# Nanobody replacements against a polyketide cyclase family protein

The target is a polyketide cyclase / dehydrase and lipid transport protein from Microbacteriaceae.

Target sequence: MEYVRSINVAGPIDQVASLYVDMALWPEWQPELLSVEVLEGAPPATGGRSRLTYRRGRGTMVMTESISLSDLPGTWNAVYEAPGIHNICDTRFVAVDAHTTLVEQRNVFRLSGMMRIVGVLFRNAFPHETQKSLRIYKGFVEKRLGTTP

Starting nanobody (VHH), numbered sequentially along the chain: QVQLVESGGGLVQAGGSLRLSCAASGSTAGIGLTGWYRQAPGKQRELVAAINTGGRTLYADSVKGRFTISRGNAKNTVYLQMNSLSVEDTAVYYCAAFEVYTGYFLLGRPGDSYWGQGTQVTVSS

Folding the sequences together gives this model.
């Protein structure tokens, strides 16, 4: 499963990109994130690997993030892995002008076992949830930069 | 916690029909997907049919046109109607329910699963 979603964020490209990859700030716009543990390298740099723990109902979900390419401010590509899930998430930042940044995400989901069934039955929800997450990120950045239109 | 109780299994002659029931109880709010799986001796557990909360269904190719999964209107119950049964359908049938979370980093991630004890279906020739 593959799709692209994008959103315009009111802010300069360097600030928009640096806020996206700042792990200390992820809990401010990812409310279910409980912890980030660096496993390897120096995230957000290429080769960085982290363990992410999310609240899920009454339990937790753990996934591994691997940064496959960091060429900031323009590009930040990561791979997310959990049981039955391999998610390539390629993020691109493009200056529309000096004060507006396009944030574009290409997602590839390779699902196996139980998650293949979820992927078939809920396939339309994946792009929708990506767009929703981009809106939440946009709101976080614009509030923090004081650029809310 | 979610508890699943299967019923309706048994012995049936080839060409016959059975209807399996799966009753769910407990904290079911996070369940987005319910399905039937089967495991024959010496084989891996395989999907038979699944249904989401919106009523969308998925079937294994081996059962398409013969089996129907459905949800009861007023009950937390999922049914599997099995028609035109053959010896190859002999297995333990399990009901399973899966949490499906929506949210930008949670969608497409595995949730908790709940499994019934299994009910034996035996098709005699």
């Amino acid at each position: 499963m593959e799709y692209v979603r994008s959103i315009n964020v009111a802010g300069p490209i360097d600030q928009v990109a640096s806020l996206y990859v700042d792990m200390a700030l992820w809990p401010e716009w990812q409310p279910e994130l409980l912890s980030v543990e660096v496993l390897e390298g120096a995230p957000p740099a290429t080769g960085g690997r982290s363990r992410l723990t999310y609240r899920r109902g009454r339990g937790t979900m753990v996934m591994t993030e691997s940064i496959s390419l960091s060429d900031l401010p323009g590009t930040w590509n990561a791979v997310y892995e959990a049981p039955g899930i391999h998610n390539i998430c390629d993020t691109r930042f493009v200056a529309v002008d000096a004060h507006t940044t396009l944030v574009e995400q290409r997602n590839v989901f390779r699902l196996s076992g139980m998650m293949r069934i979820v992927g078939v039955l809920f396939r339309n929800a994946f792009p929708h949830e990506t767009q929703k997450s981009l809106r939440i990120y946009k709101g976080f950045v614009e509030k923090r930069l004081g650029t809310t239109p | 916690q979610v508890q699943l109780v299967e019923s309706g299994g048994g012995l049936v002659q080839a060409g016959g029909s059975l209807r399996l029931s799966c009753a769910a109880s407990g904290s079911t709010a996070g369940i987005g997907l319910t399905g039937w799986y089967r495991q024959a001796p010496g084989k891996q557990r395989e999907l038979v049919a699944a249904i989401n909360t919106g009523g969308r269904t998925l079937y294994a190719d081996s059962v398409k046109g013969r089996f129907t999964i459905s949800r009861g209107n007023a009950k937390n119950t999922v049914y599997l109607q099995m028609n035109s049964l053959s010896v190859e359908d002999t297995a333990v049938y399990y009901c399973a329910a899966f949490e499906v979370y929506t949210g930008y980093f949670l969608l497409g991630r595995p949730g908790d699963s709940y499994w019934g004890q299994g009910t034996q279906v035996t098709v005699s020739s």

All structures and binding outcomes described here are computed predictions, not measurements.

## CDR3 positions 107 to 109

The first mutant combines L107P and R109T in the binder's CDR3. In the starting design, L107 rests against target helix residues A125, F126 and E129, while R109 lies along target M61, M63 and I85 and hydrogen-bonds to N87. The variant is predicted to bind better and becomes the parent, the design on which subsequent mutants are built and against which they are judged. P107 keeps the same helix contacts, and T109 touches target M61 and hydrogen-bonds to target R56. A stiffer loop or the removal of a positive charge near that arginine could help, but neither replacement is tested alone.

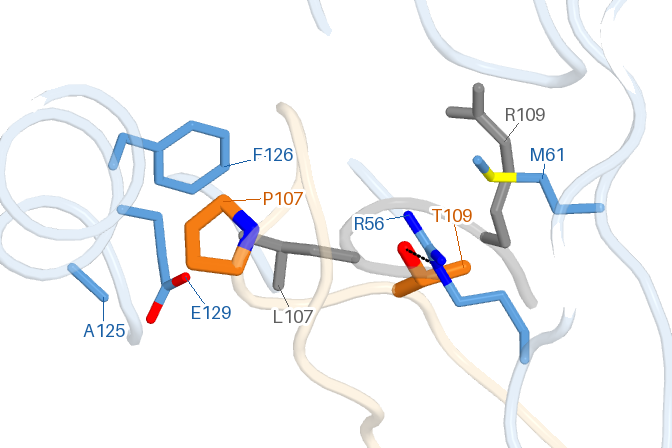
L107P and R109T by target R56, M61, A125, F126 and E129, with the old binder laid onto the new pose, old side chains gray, new ones orange and target residues blue. In every panel, a dashed line is a polar contact in that particular model; the text follows the consensus of the predictions, so the two can differ.

G108P replaces the glycine between those positions, which only grazes target M115 and V118. Calculations indicate that it strongly favors complex formation, and the mutant becomes the parent. P108 sits against target F122 and F126. Proline probably supplies a compact nonpolar surface for these aromatic rings while restraining a flexible stretch of backbone.

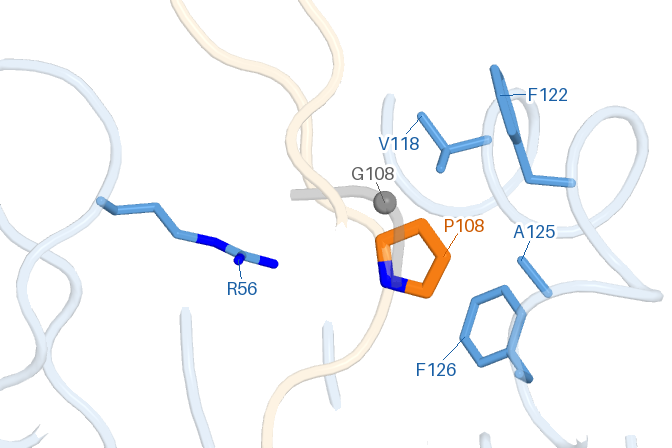
G108P with target R56, V118, F122, A125 and F126.

## CDR3 positions 104 to 106

F105R replaces a ring that contacts target W29, Q30, S133 and I136, at a position whose backbone hydrogen-bonds to S133. Predicted affinity worsens, so the parent keeps F105. The arginine still touches W29, hydrogen-bonds to target Q30 and Y80, and forms a salt bridge with target E65, but it leaves S133 and I136. The new polar interactions apparently do not repay the loss of aromatic packing.

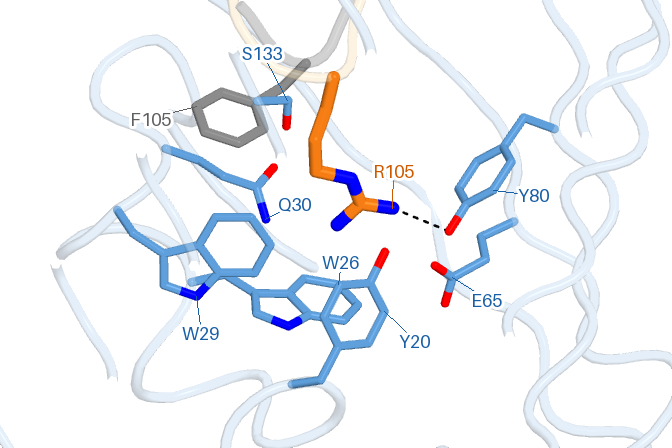
F105R with target Y20, W26, W29, Q30, E65, Y80 and S133.

Y104G removes a side chain that leans on target K132 and I136 in the parent. The interface is expected to become stronger, and G104 is carried forward. Glycine itself makes little contact, but backbone hydrogen bonds appear from binder T102 to target R56 and from binder G103 to target E129. Its conformational freedom may let the neighboring backbone settle against the target.

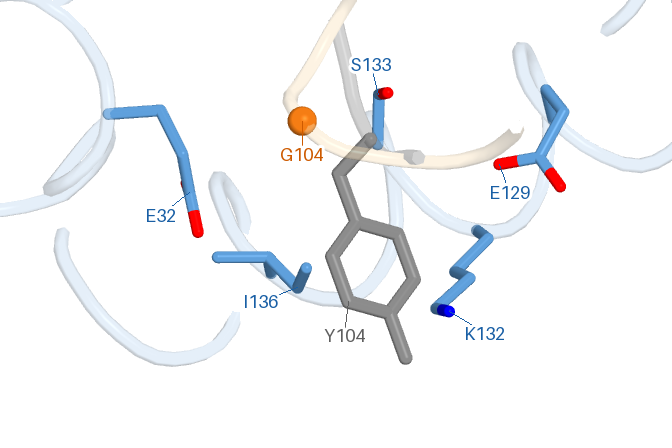
Y104G with target E32, E129, K132, S133 and I136.

G104M puts a long side chain where the glycine only brushes target E32, Y54 and R56. The modelled complex seems more loosely bound, and G104 stays. M104 reaches target I136, as tyrosine does, but the bond from binder T102 to target R56 disappears. Both bulky residues fare worse than glycine, suggesting that backbone placement matters more here than touching I136.

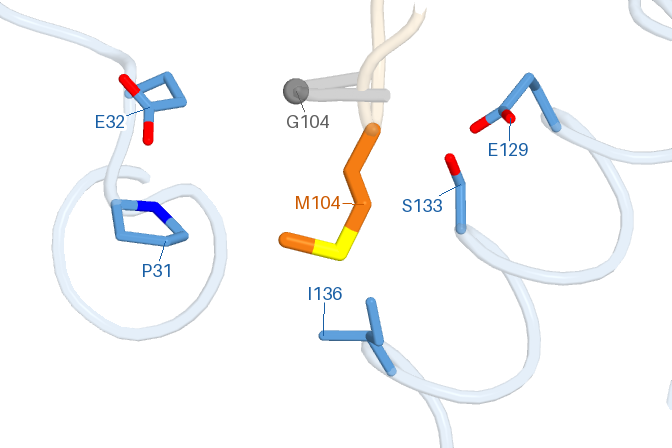
G104M with target P31, E32, E129, S133 and I136.

F105H changes the ring lying against target W29, Q30, S133 and I136. The variant is predicted to bind about as well, and the parent is unchanged. Histidine keeps all those neighbors and adds hydrogen bonds with target W29, E129 and S133, although binder G103 loses its bond to E129. A flat aromatic ring seems to be what suits this site, with the extra polarity bringing no net gain.

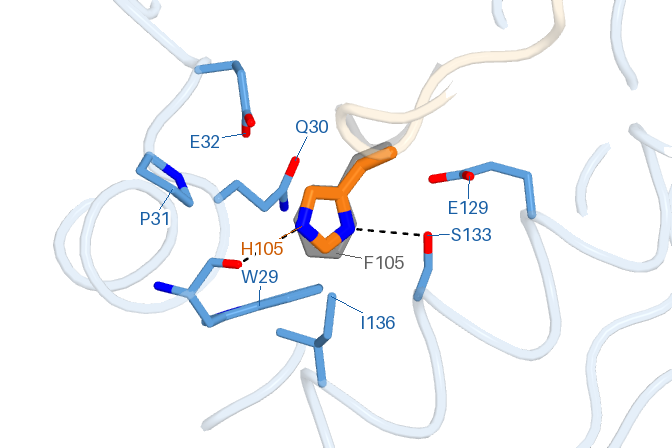
F105H with target W29, Q30, P31, E32, E129, S133 and I136.

L106E introduces a negative charge where leucine rests on target strand residues Y54, R56 and M61. By calculation it disfavors complex formation, so L106 is retained. Glutamate keeps those neighbors and forms a salt bridge with target R56, but binder T102 and G103 lose their backbone bonds to that arginine. The carboxylate may compete with the loop's own backbone, and it is costly to withdraw from water.

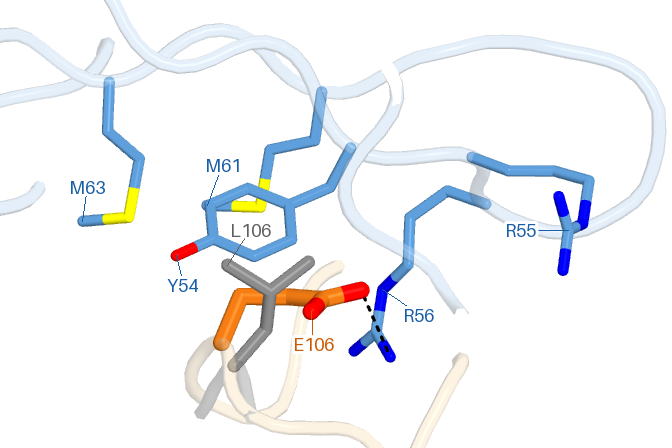
L106E with target Y54, R55, R56, M61 and M63.

The next mutant pairs F105I with L106W, replacing the ring beside target W29, Q30, S133 and I136 and the leucine on target Y54, R56 and M61. Predicted affinity falls sharply, and neither replacement is kept. I105 picks up Y54 but gives up W29 and I136, while W106 no longer touches R56. The missing ring at 105, the added bulk at 106, or both could be responsible.

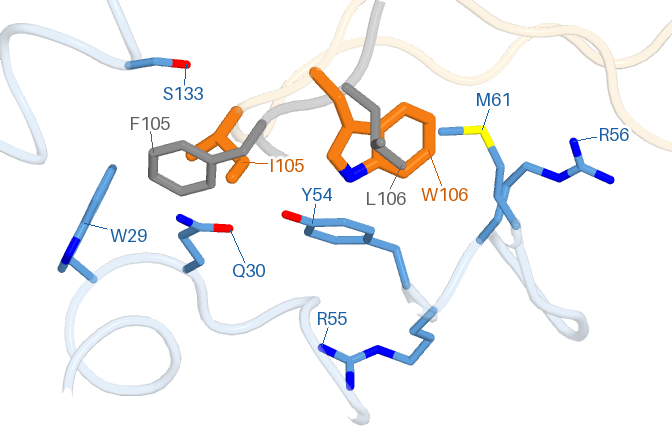
F105I and L106W with target W29, Q30, Y54, R55, R56, M61 and S133.

## CDR1 and CDR2 near target L121

T57N alters a CDR2 residue that makes only glancing contact with target L121. The interface is expected to become neither stronger nor weaker, and the parent keeps T57. Asparagine is just as peripheral, which probably explains why exchanging these small polar residues matters little.

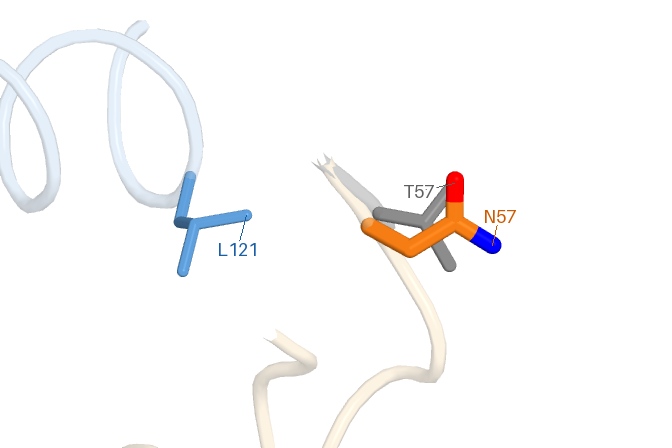
T57N beside target L121.

L33G strips away a CDR1 side chain that touches target M114, L121 and F122. The modelled complex seems just as tightly bound, and L33 stays in the parent. Glycine makes no lasting contact, and binder L58 also loses touch with target L121. The contacts do not explain why this loss of nonpolar packing is tolerated.

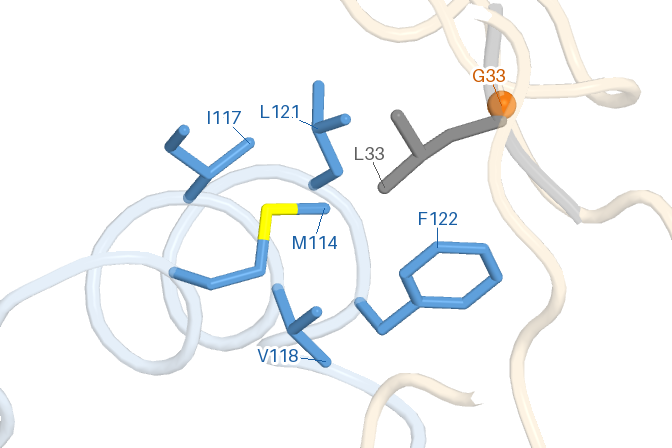
L33G with target M114, I117, V118, L121 and F122.

N52E in CDR2 comes together with G103T in CDR3. N52 lies against target L121 and F122 and hydrogen-bonds to the L121 backbone, while the G103 backbone bonds to target R56 and E129. The variant is predicted to bind worse and is set aside. E52 keeps the packing without the hydrogen bond, T103 loses the glycine's bonds, and binder T102 releases target R56, though binder G104 gains a bond to E129. Either replacement could do the harm, since glutamate lacks asparagine's donor group and threonine restricts the backbone.

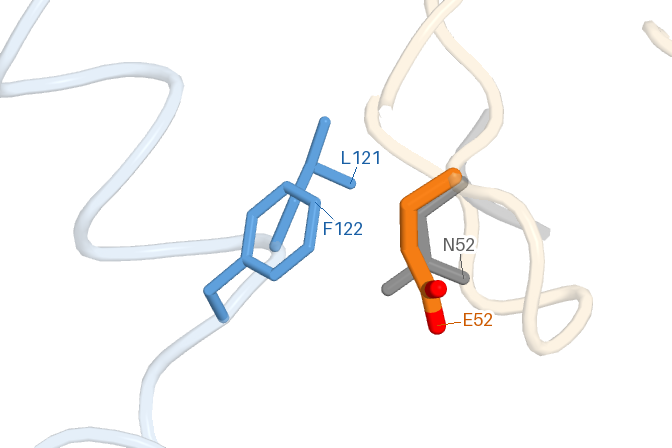
N52E with target L121 and F122.

## CDR3 between the target's strands and helices

F105T puts a small polar residue in place of the ring that meets target W29, Q30, S133 and I136. Calculations indicate that it disfavors complex formation, and F105 remains. Threonine hydrogen-bonds to target E32 but falls short of I136, and binder T102 and G103 lose their bonds to target R56. It probably fills too little of the space the ring occupies.

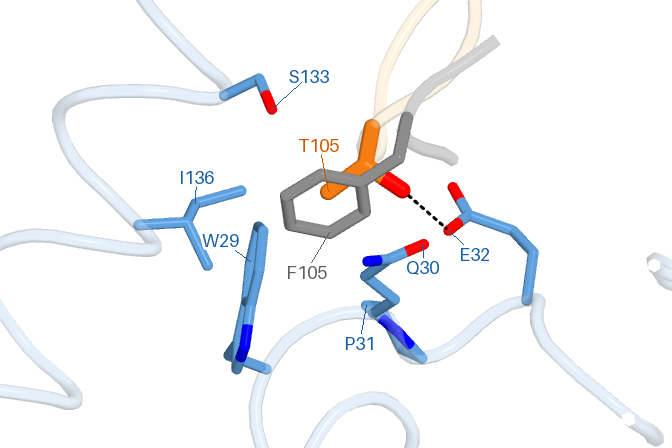
F105T with target W29, Q30, P31, E32, S133 and I136.

L106D places a short acidic side chain where leucine contacts target Y54, R56 and M61. Predicted affinity worsens greatly, leaving the parent as it is. Like glutamate, aspartate forms a salt bridge with target R56 while the backbone bonds from binder T102 and G103 vanish and binder P108 leaves target F122. It also loses Y54, which may account for the larger penalty.

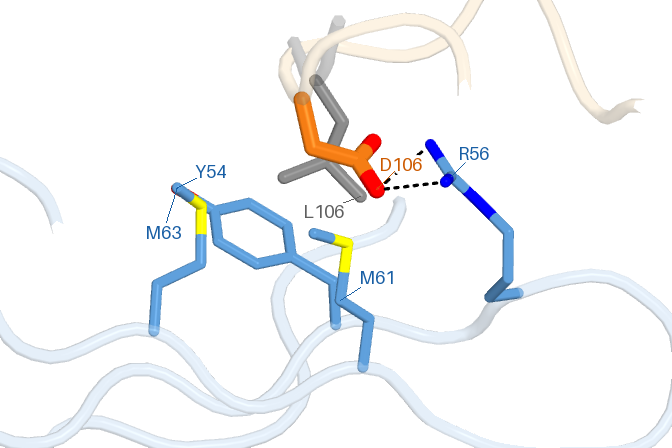
L106D with target Y54, R56, M61 and M63.

L106I and Y114N change that same leucine on the target's strands and a CDR3 tyrosine that scarcely reaches target R58. The interface is expected to become weaker, and neither replacement is carried forward. I106 keeps leucine's partners and adds target M63, N114 has no persistent contact, and binder P108 separates from target F122. Branching close to the backbone at 106 may shift the loop, but an effect of Y114N cannot be excluded.

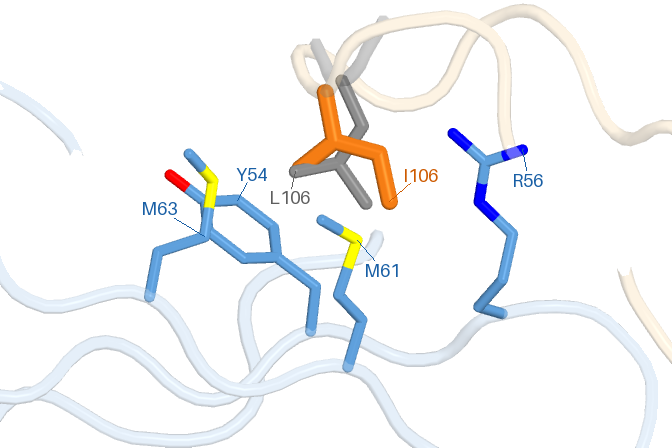
L106I with target Y54, R56, M61 and M63.

F105R is now made in the parent that carries G104, where F105 still touches target W29, Q30, S133 and I136. The modelled complex seems more loosely bound, so F105 is kept. This time arginine lies along target P31, K132, S133 and I136 and forms a salt bridge with E32, abandoning W29 and Q30. In neither background does it span from W29 to I136 as the aromatic rings do, a likely reason for both results.

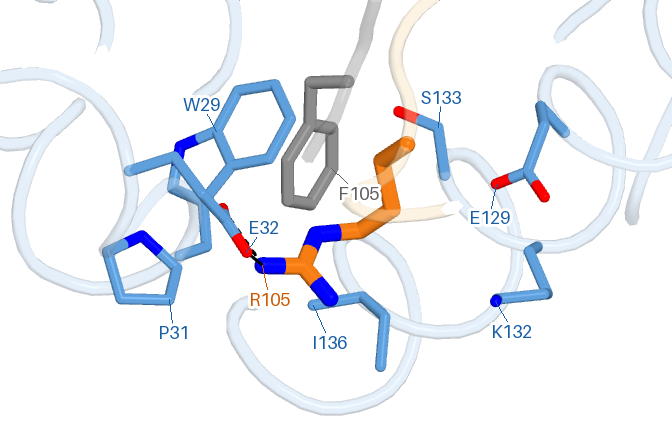
F105R with target W29, P31, E32, E129, K132, S133 and I136.

G32N in CDR1 is combined with P108Q in CDR3. G32 only skims target F122, whereas P108 nestles against target F122, A125 and F126. The variant is predicted to bind far worse and is not adopted. N32 gains contact with F122, while Q108 keeps F126 and trades F122 and A125 for E129. Binder Y101 also loses its backbone bond to target R56. Given the effect of G108P alone, losing proline is the likelier cause, although this mutant does not isolate it.

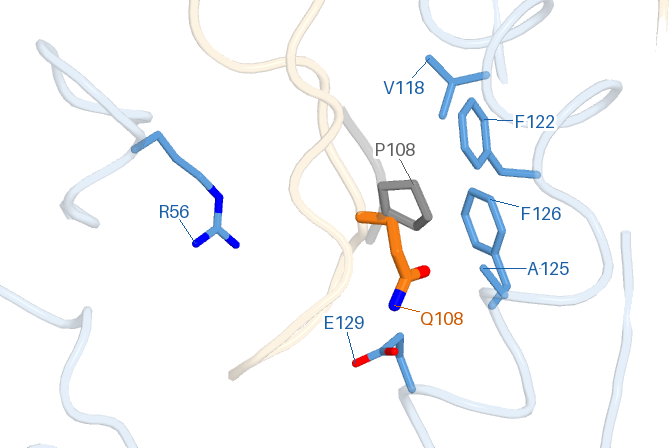
P108Q with target R56, V118, F122, A125, F126 and E129.

## CDR2 near target R123

R56F replaces the binder's own R56, which touches target L121 and R123 and holds its positive charge close to that of R123. Calculations indicate that the replacement is neutral toward complex formation, and the parent keeps arginine. F56 retains those contacts and adds target N124, while binder L58 loses target L121. The repulsion may be mild to begin with, or its relief may be offset by the lost packing.

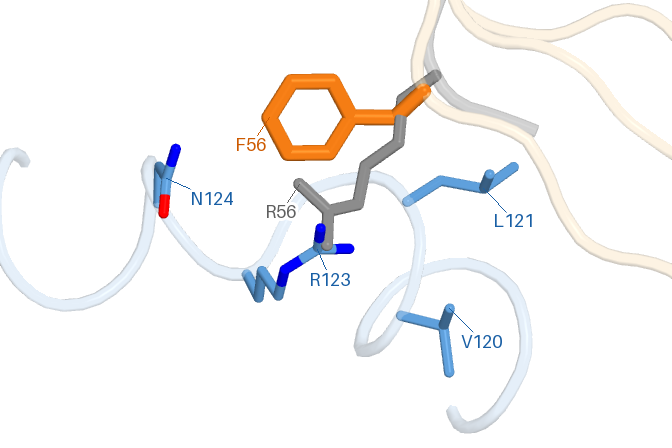
Binder R56F with target V120, L121, R123 and N124.

## The whole interface

The best design carries Y104G, L107P, G108P and R109T. It is predicted to bind far better than the starting nanobody, and its interface is modelled with confidence.

Final sequence: QVQLVESGGGLVQAGGSLRLSCAASGSTAGIGLTGWYRQAPGKQRELVAAINTGGRTLYADSVKGRFTISRGNAKNTVYLQMNSLSVEDTAVYYCAAFEVYTGGFLPPTPGDSYWGQGTQVTVSS

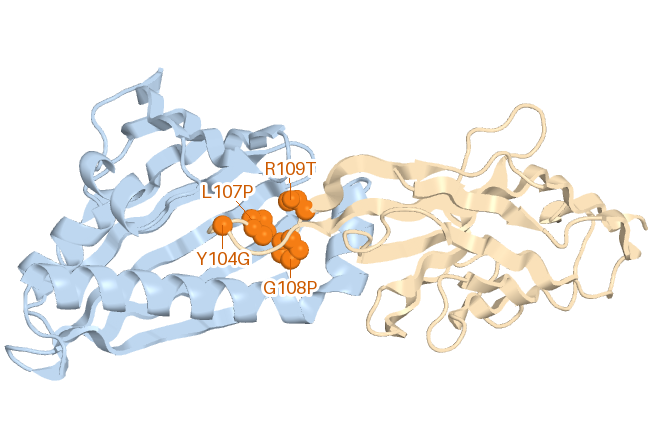
The final complex, with the target pale blue, the binder pale orange and the side chains that differ from the start as orange spheres.

The predictions favor an interface carried mainly by CDR3. Proline at binder position 108, against target F122 and F126, gives the clearest gain, and P107 and T109 are favored as a pair. Position 105 prefers an aromatic ring, phenylalanine or histidine, reaching from target W29 to I136. Leucine fares best among the residues tried at 106, on target Y54, R56 and M61. Glycine is favored at 104, apparently because it helps the backbone of binder residues 101 to 103 engage target R56.

Binder N52, L58 and framework L47 cover the helical patch from target I117 to F122, though none is tested alone. Nearby binder positions 33, 56 and 57 tolerate the replacements tried, without predicted gain.

The predictions argue against bulk at 104, arginine or threonine at 105, and acids at 106. At 105 and 106, no new salt bridge makes up for the nonpolar side chain it displaces, so the modelled interface rewards close fit and intact backbone hydrogen bonds more than added charge.